Shaping a nanobody against a Leptospiraceae lipoprotein

An aspartate near the end of the chain was the only charged residue in the site chosen on this target, a membrane lipoprotein lipid attachment site-containing protein from a Leptospiraceae bacterium. It followed a proline and a glycine in a short helical turn, with strands and loops supplying the rest of the site. The binder was a 117-residue nanobody. Every structure and outcome described here was computed by a prediction model, and binding was never measured.

Target sequence: MKKILIALVALTLFAACGQSKKVTVVNNSGVDFTAIYASLPTSDEWGTARSGAVANNASEEISLYDFVEGQCSWDIGGETADGNYYSQREVNICEETTVTLVPGDLD

Starting nanobody sequence: EVQLVESGGGLVQTGGSLRLSCTASGSISSFIFIGWYRQVPGTQYELVAGIRRGGNTHYEDSVKGRFTISRDNAKNTLYLQMNSLKPEDTGMYYCAGVLDPSSPSSWGQGTQVTVSS

Co-folded model of the target and the binder:
């Protein structure tokens, strides 16, 4: 059932493209980030960090190894040392390869 | 480099209104984000309100429902309509933004807002 479907789906996805999705996150928030996160909009949790620290006015490329073809809507966030988040919700990462976090993105 | 010049501050009584203007020397539509910041002496700058190029707005919790940010791209001007002013809104107000990734604008001299009780 899931094992059989996973094998067939995995073969199809691998044959179609098989690439992890890369997104460049630019920190123009005005503060340093301790980590970058990315998760599906349906999740209430950020999950594990996708990067280490990203200073203000710096950028980092993250790789979404859990990306599934067709699932283009993602939440992208940067965590500050104070435990705050700067985020953009429902970003179409199939169309946008660069996500810029600005001061107004503070959650 | 785009220069930003603030104006429209003044002295007003509690409950009054002010409209701040920020005129850009170039195209204000070049900013991916532009907003109003305020500083009370001895404190850090706080983002009061901001607007992204796509039109999405952000407001500090203490000003939601009282302040409205807007822009006029034809006049290269950003506005902050400030209603129901409180003494806590007193401060120096600046406009600033991000022109492109990793390229923030300069800060101007600011415009003073003083709200008397």
């Amino acid at each position: 059932m899931k094992k059989i479907l996973i094998a067939l789906v995995a073969l199809t996805l691998f044959a179609a493209c098989g690439q992890s999705k890369k997104v460049t996150v630019v920190n123009n928030s005005g503060v340093d980030f301790t980590a970058i996160y990315a998760s599906l909009p349906t999740s209430d949790e950020w999950g594990t960090a996708r990067s280490g620290a990203v200073a203000n006015n710096a950028s980092e490329e993250i790789s979404l190894y859990d990306f599934v073809e067709g699932q283009c809507s993602w939440d992208i966030g940067g965590e500050t040392a104070d435990g705050n988040y700067y985020s953009q919700r429902e970003v179409n990462i199939c169309e946008e390869t660069t996500v810029t976090l600005v001061p107004g993105d503070l959650d | 480099e785009v220069q930003l010049v603030e104006s429209g501050g003044g002295l007003v009584q509690t409950g009054g209104s002010l409209r701040l203007s920020c005129t850009a020397s170039g195209s204000i539509s070049s900013f991916i984000f532009i907003g109003w910041y305020r500083q009370v002496p001895g404190t850090q700058y706080e983002l009061v309100a901001g607007i992204r190029r796509g039109g999405n707005t952000h407001y500090e919790d203490s000003v939601k429902g009282r302040f409205t940010i807007s822009r006029d791209n034809a006049k290269n001007t950003l506005y902050l309509q400030m209603n129901s002013l409180k003494p806590e809104d007193t401060g120096m107000y600046y406009c600033a933004g991000v022109l492109d990734p990793s390229s923030p604008s300069s800060w101007g001299q600011g415009t003073q807002v003083t709200v008397s009780s």

Residues are numbered sequentially along each chain, not by an antibody scheme. At the start, nanobody R52 in CDR2 formed a salt bridge with that aspartate, target D105, and a hydrogen bond to the backbone of target T100. F33 in CDR1 lay against target V102, P103 and G104, and framework L47 also met target P103. H58 in CDR2 rested on target G104 and hydrogen-bonded to its backbone. In CDR3, V98 leaned on target N28, to which S102 made a backbone hydrogen bond. All substitutions were in the nanobody, and each design was made from, and compared with, the best so far, called the working design.

The first design, P101→W in CDR3, gave a large predicted loss. The proline had only grazed target N28, yet with tryptophan the model could not place the nanobody reliably. Proline restricts the backbone, so it may have mattered more for loop shape than for contact.

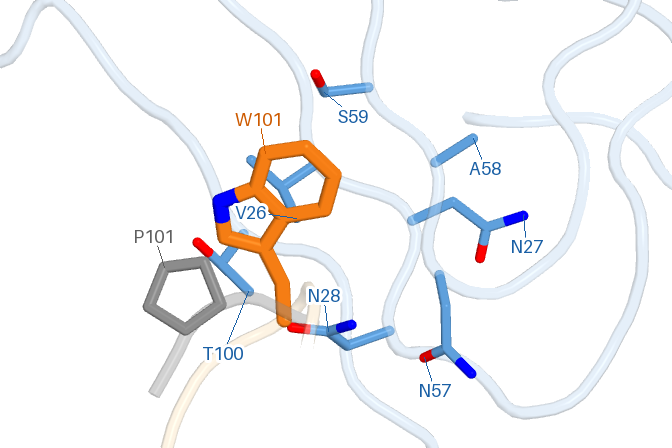
P101→W overlaid on the earlier pose near target V26, N28 and N57, with the old side chain gray, the new one orange and target residues blue. In every panel, a dashed line is a polar contact in that particular model; the text counts only contacts that most of the models share.

With F33→L and P101→I together, the modelled interaction became weaker. The broad ring that had covered target V102, P103 and G104 gave way to a smaller side chain, and CDR3 lost a proline. No dependable pose emerged, and either change could have been responsible.

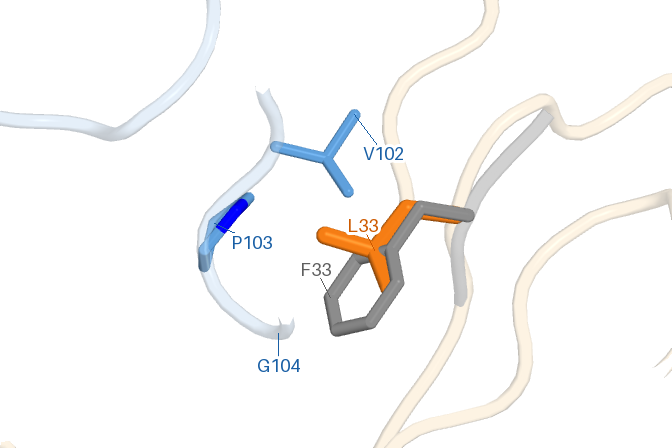
F33→L overlaid on the earlier pose beside target V102, P103 and G104.

Pairing I32→H in CDR1 with R52→K produced a large predicted loss. I32 had brushed target T100 and V102. Lysine kept the positive charge but lacked arginine's branched tip, which may be needed to reach both target D105 and the T100 backbone. The pose was uncertain, and the two effects could not be separated.

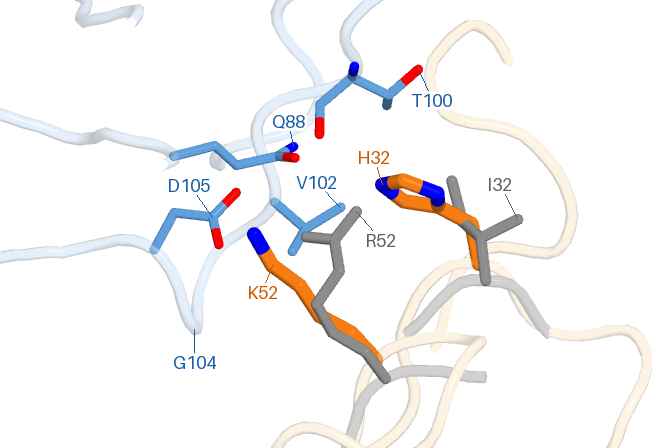
R52→K and I32→H overlaid on the earlier pose near target T100, V102 and D105.

R52→Y with S105→M in CDR3 made the modelled interaction much weaker. Tyrosine had no charge to offer target D105, while nanobody S105 had made no steady contact. That suggested the arginine as the costlier removal, although this design, which had no reliable pose, did not prove it.

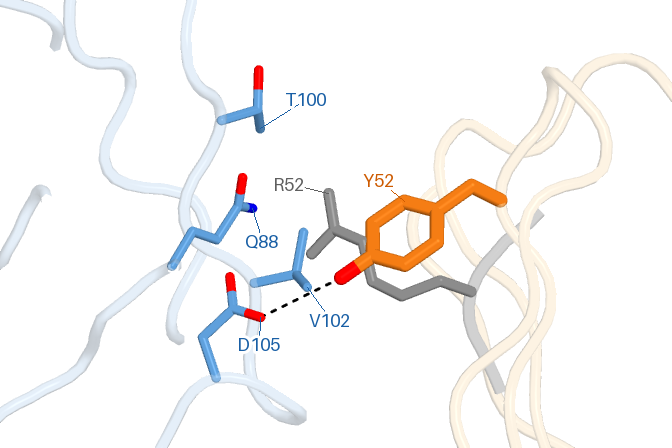
R52→Y with target Q88, T100, V102 and D105.

The next design combined V98→I and S105→A and brought a predicted gain. Isoleucine, one carbon larger than valine, still rested against target N28, and alanine stayed clear of the target as serine had. Nanobody P101 acquired a backbone hydrogen bond to target N28, hinting that CDR3 had settled differently. Neither substitution could be credited alone, and both entered the working design.

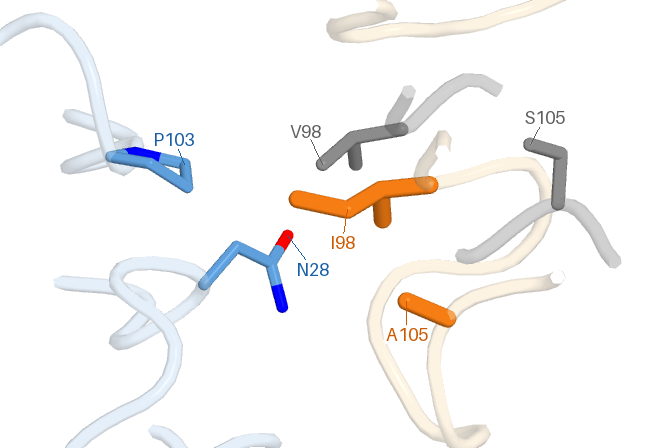
V98→I and S105→A with target N28 and P103.

F33→W strengthened the modelled interaction. Tryptophan met the same target residues as phenylalanine, V102, P103 and G104, although nanobody R52 lost its contact with target V102. A wider aromatic face probably covered this nonpolar patch better, since proline and glycine both sit well against flat rings. The substitution was carried forward.

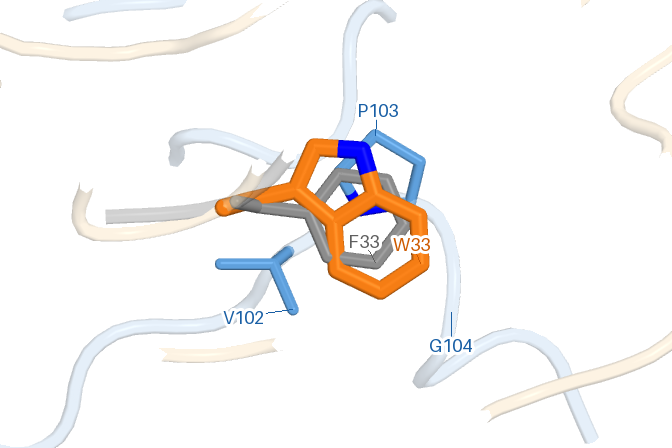
F33→W against target V102, P103 and G104.

A large predicted loss followed S103→D in CDR3. Serine and aspartate alike made only glancing contact with target N57, so the contacts did not explain it. An added negative charge near an acidic target was one possible cause.

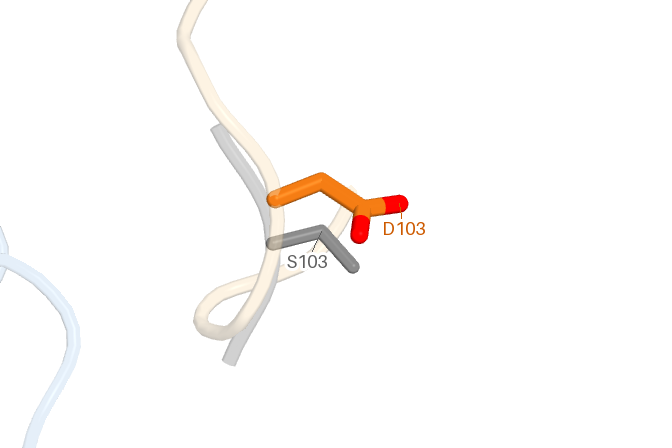
S103→D, with no target residue close enough to be drawn.

When H58→L was combined with P101→S, the modelled interaction weakened sharply and the pose became uncertain. Leucine's side chain could not reproduce histidine's hydrogen bond to the backbone of target G104. Serine may also have loosened the loop where proline had bonded to target N28. Their shares of the loss were unknown.

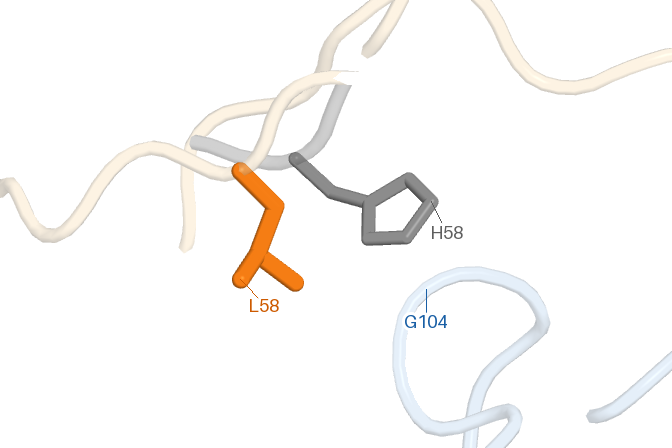
H58→L beside target G104.

P101→F on its own led to a large predicted loss, with no trustworthy placement. The backbone hydrogen bond from P101 to target N28 used a carbonyl, which phenylalanine also has. The likelier problem was therefore the added bulk or the removal of proline's constraint.

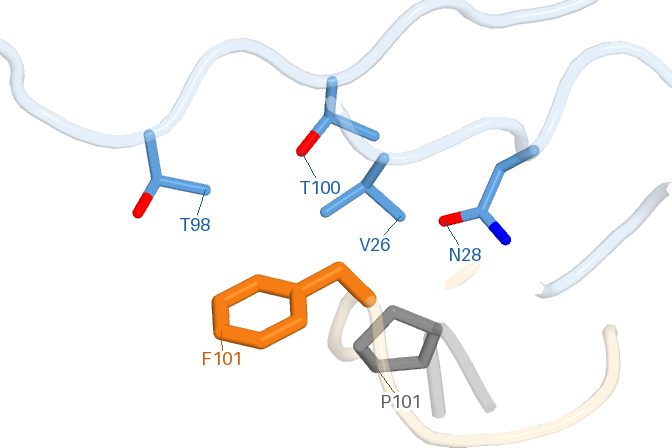
P101→F among target V26, N28, T98 and T100.

R52→Y was then tried alone, and the modelled interaction was much weaker. The model no longer found a convincing pose. This isolated the importance of the arginine, presumably because a neutral ring could not replace its salt bridge to target D105 together with its hydrogen bond to target T100.

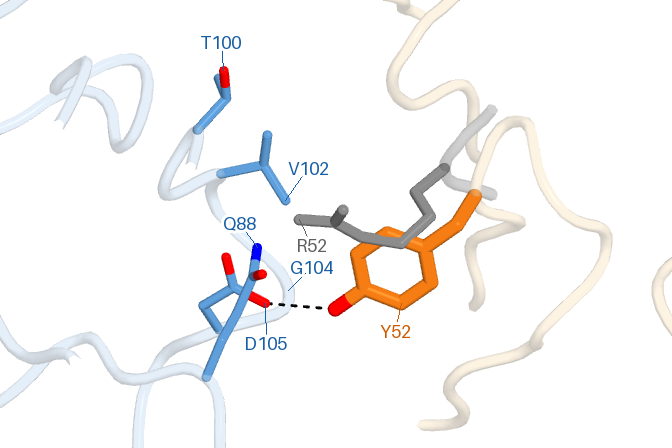
R52→Y near target Q88, T100, G104 and D105.

The pair I32→V and P104→T, in CDR1 and CDR3, caused a large predicted loss and left the placement unresolved. I32 had lightly touched target N28, T100 and V102, and P104 had skimmed target N57. Such slight contacts did not account for the result; one or both residues may have supported loop shape.

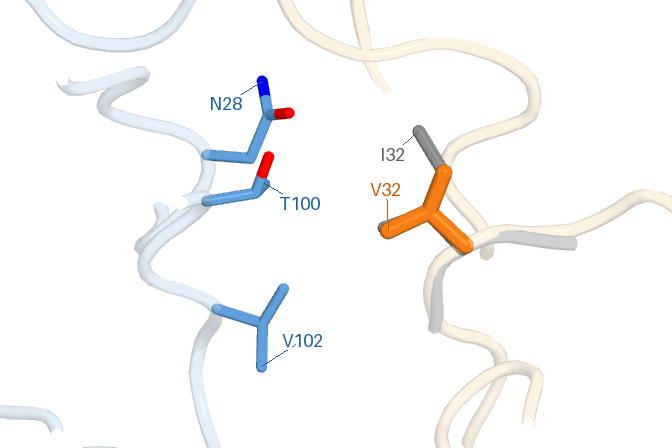
I32→V near target N28, T100 and V102.

As a single substitution, P101→I greatly weakened the modelled interaction. The pose that had brought the proline's backbone to target N28 was no longer dependable. Isoleucine had now fared poorly alongside tryptophan and phenylalanine, suggesting that hydrophobic bulk was no replacement for proline's shape.

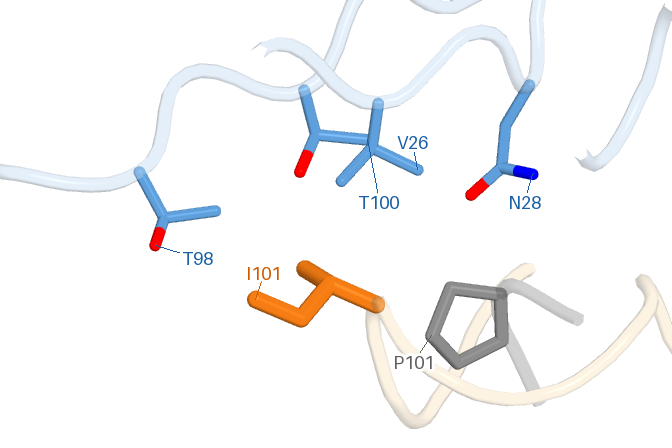
P101→I among target V26, N28, T98 and T100.

For R52→T with S103→V, the result was a large predicted loss without a settled pose. Threonine was short and uncharged, poorly suited to spanning target T100 and D105. Valine removed a hydroxyl at the edge of target N57. Both positions had already proved sensitive, so either could have contributed.

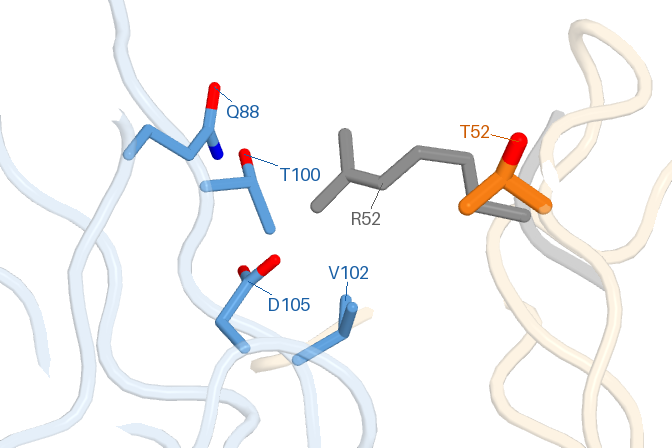
R52→T overlaid on the earlier pose near target T100, V102 and D105.

I98→S made the modelled interaction far weaker, and the nanobody could not be positioned with confidence. Valine and isoleucine had both lain against target N28. A small polar side chain probably left that space underfilled, so a polar target residue did not necessarily call for a polar partner.

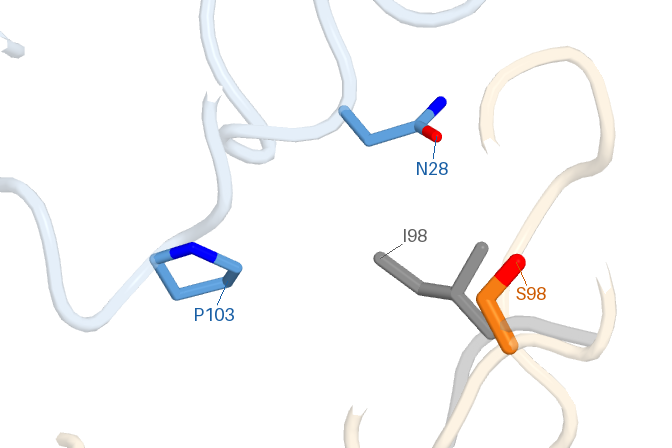
I98→S overlaid on the earlier pose near target N28 and P103.

S102→G in CDR3 yielded a large predicted gain. By this stage the serine merely brushed target N57. With glycine, both G102 and S103 made backbone hydrogen bonds to target N28, replacing the one from P101, and R52 regained contact with target V102. Having no side chain, glycine probably let the loop bend or approach in a way serine could not. This became the working design.

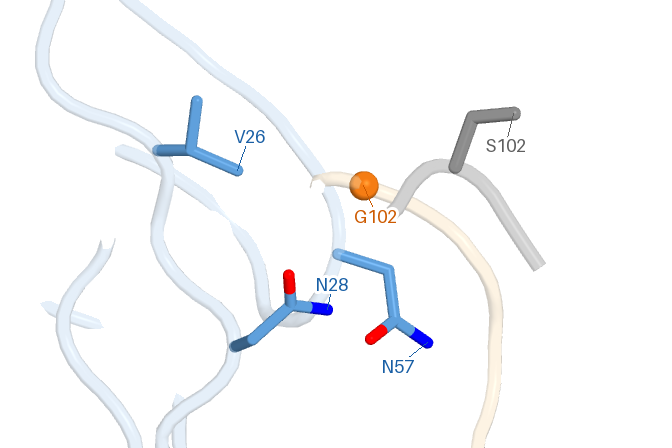
S102→G with target V26, N28 and N57.

Under G102→A, the modelled interaction grew much weaker. Alanine only grazed target N57, the bonds from nanobody positions 102 and 103 to target N28 disappeared, and the P101 bond returned. One methyl group thus restored the pattern seen with serine, supporting the inference that this position needed glycine's small size or backbone freedom.

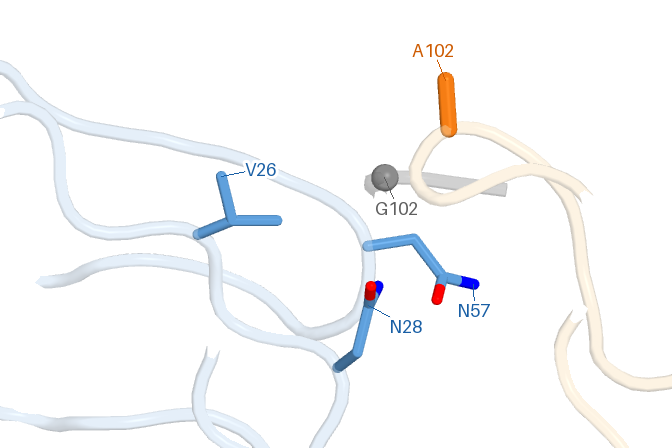
G102→A with target V26, N28 and N57.

R52→N together with G102→T gave a large predicted loss and no reliable pose. Asparagine lacked the charge and reach with which arginine had engaged target D105, T100 and V102. Threonine put a branched side chain where glycine had bonded to target N28. Both were plausible causes.

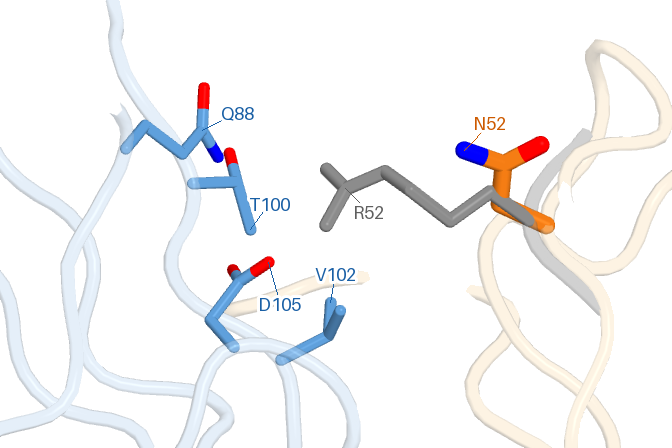
R52→N overlaid on the earlier pose near target T100, V102 and D105.

Introducing I98→D and P104→L also weakened the modelled interaction greatly, leaving the pose in doubt. Aspartate put a charge where a nonpolar side chain had met target N28, and leucine removed a loop proline near target N57. The first change echoed the serine result at position 98, but was not isolated here.

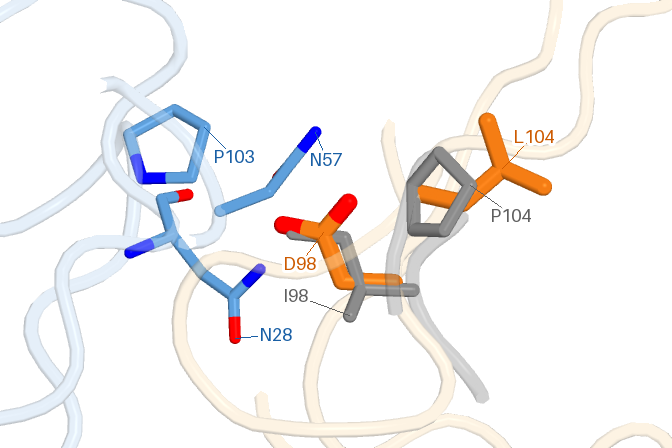
I98→D and P104→L overlaid on the earlier pose near target N28, N57 and P103.

The best design overall was the one completed by S102→G, which also carried F33→W, V98→I and S105→A. It showed a large predicted gain over the start and a confidently modelled interface, in which nanobody P101 now rested against target V26.

Final nanobody sequence: EVQLVESGGGLVQTGGSLRLSCTASGSISSFIWIGWYRQVPGTQYELVAGIRRGGNTHYEDSVKGRFTISRDNAKNTLYLQMNSLKPEDTGMYYCAGILDPGSPASWGQGTQVTVSS

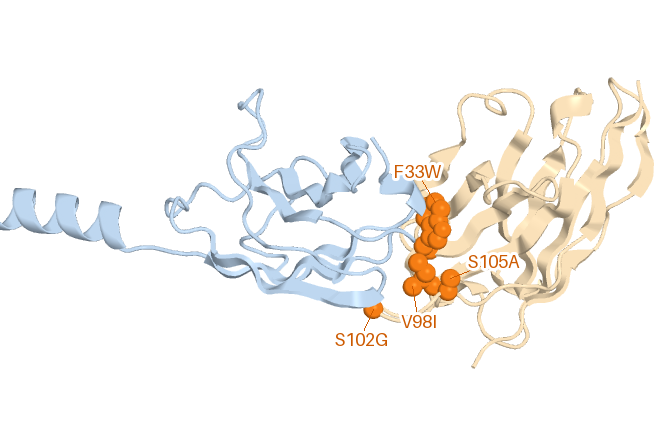
The final complex, with the target pale blue, the nanobody pale orange and side chains that differ from the start as orange spheres.

For this target, the predictions favored a broad aromatic side chain at nanobody position 33, best of all tryptophan, over target V102, P103 and G104. They favored arginine at 52, linking target D105 to the T100 backbone. L47 against target P103 and H58 against target G104 completed that side of the interface, although neither was varied alone. Around target N28, they favored a branched nonpolar residue at nanobody position 98, proline at 101 and glycine at 102, with the backbones of 102 and 103 supplying the hydrogen bonds.

The predictions argued against replacing nanobody R52 or P101, making position 98 small and polar, adding a side chain at 102, or placing aspartate at 103. Changes to nanobody I32 and P104 appeared only in pairs that brought predicted losses, so keeping those residues was the cautious choice despite their slight contact with the target.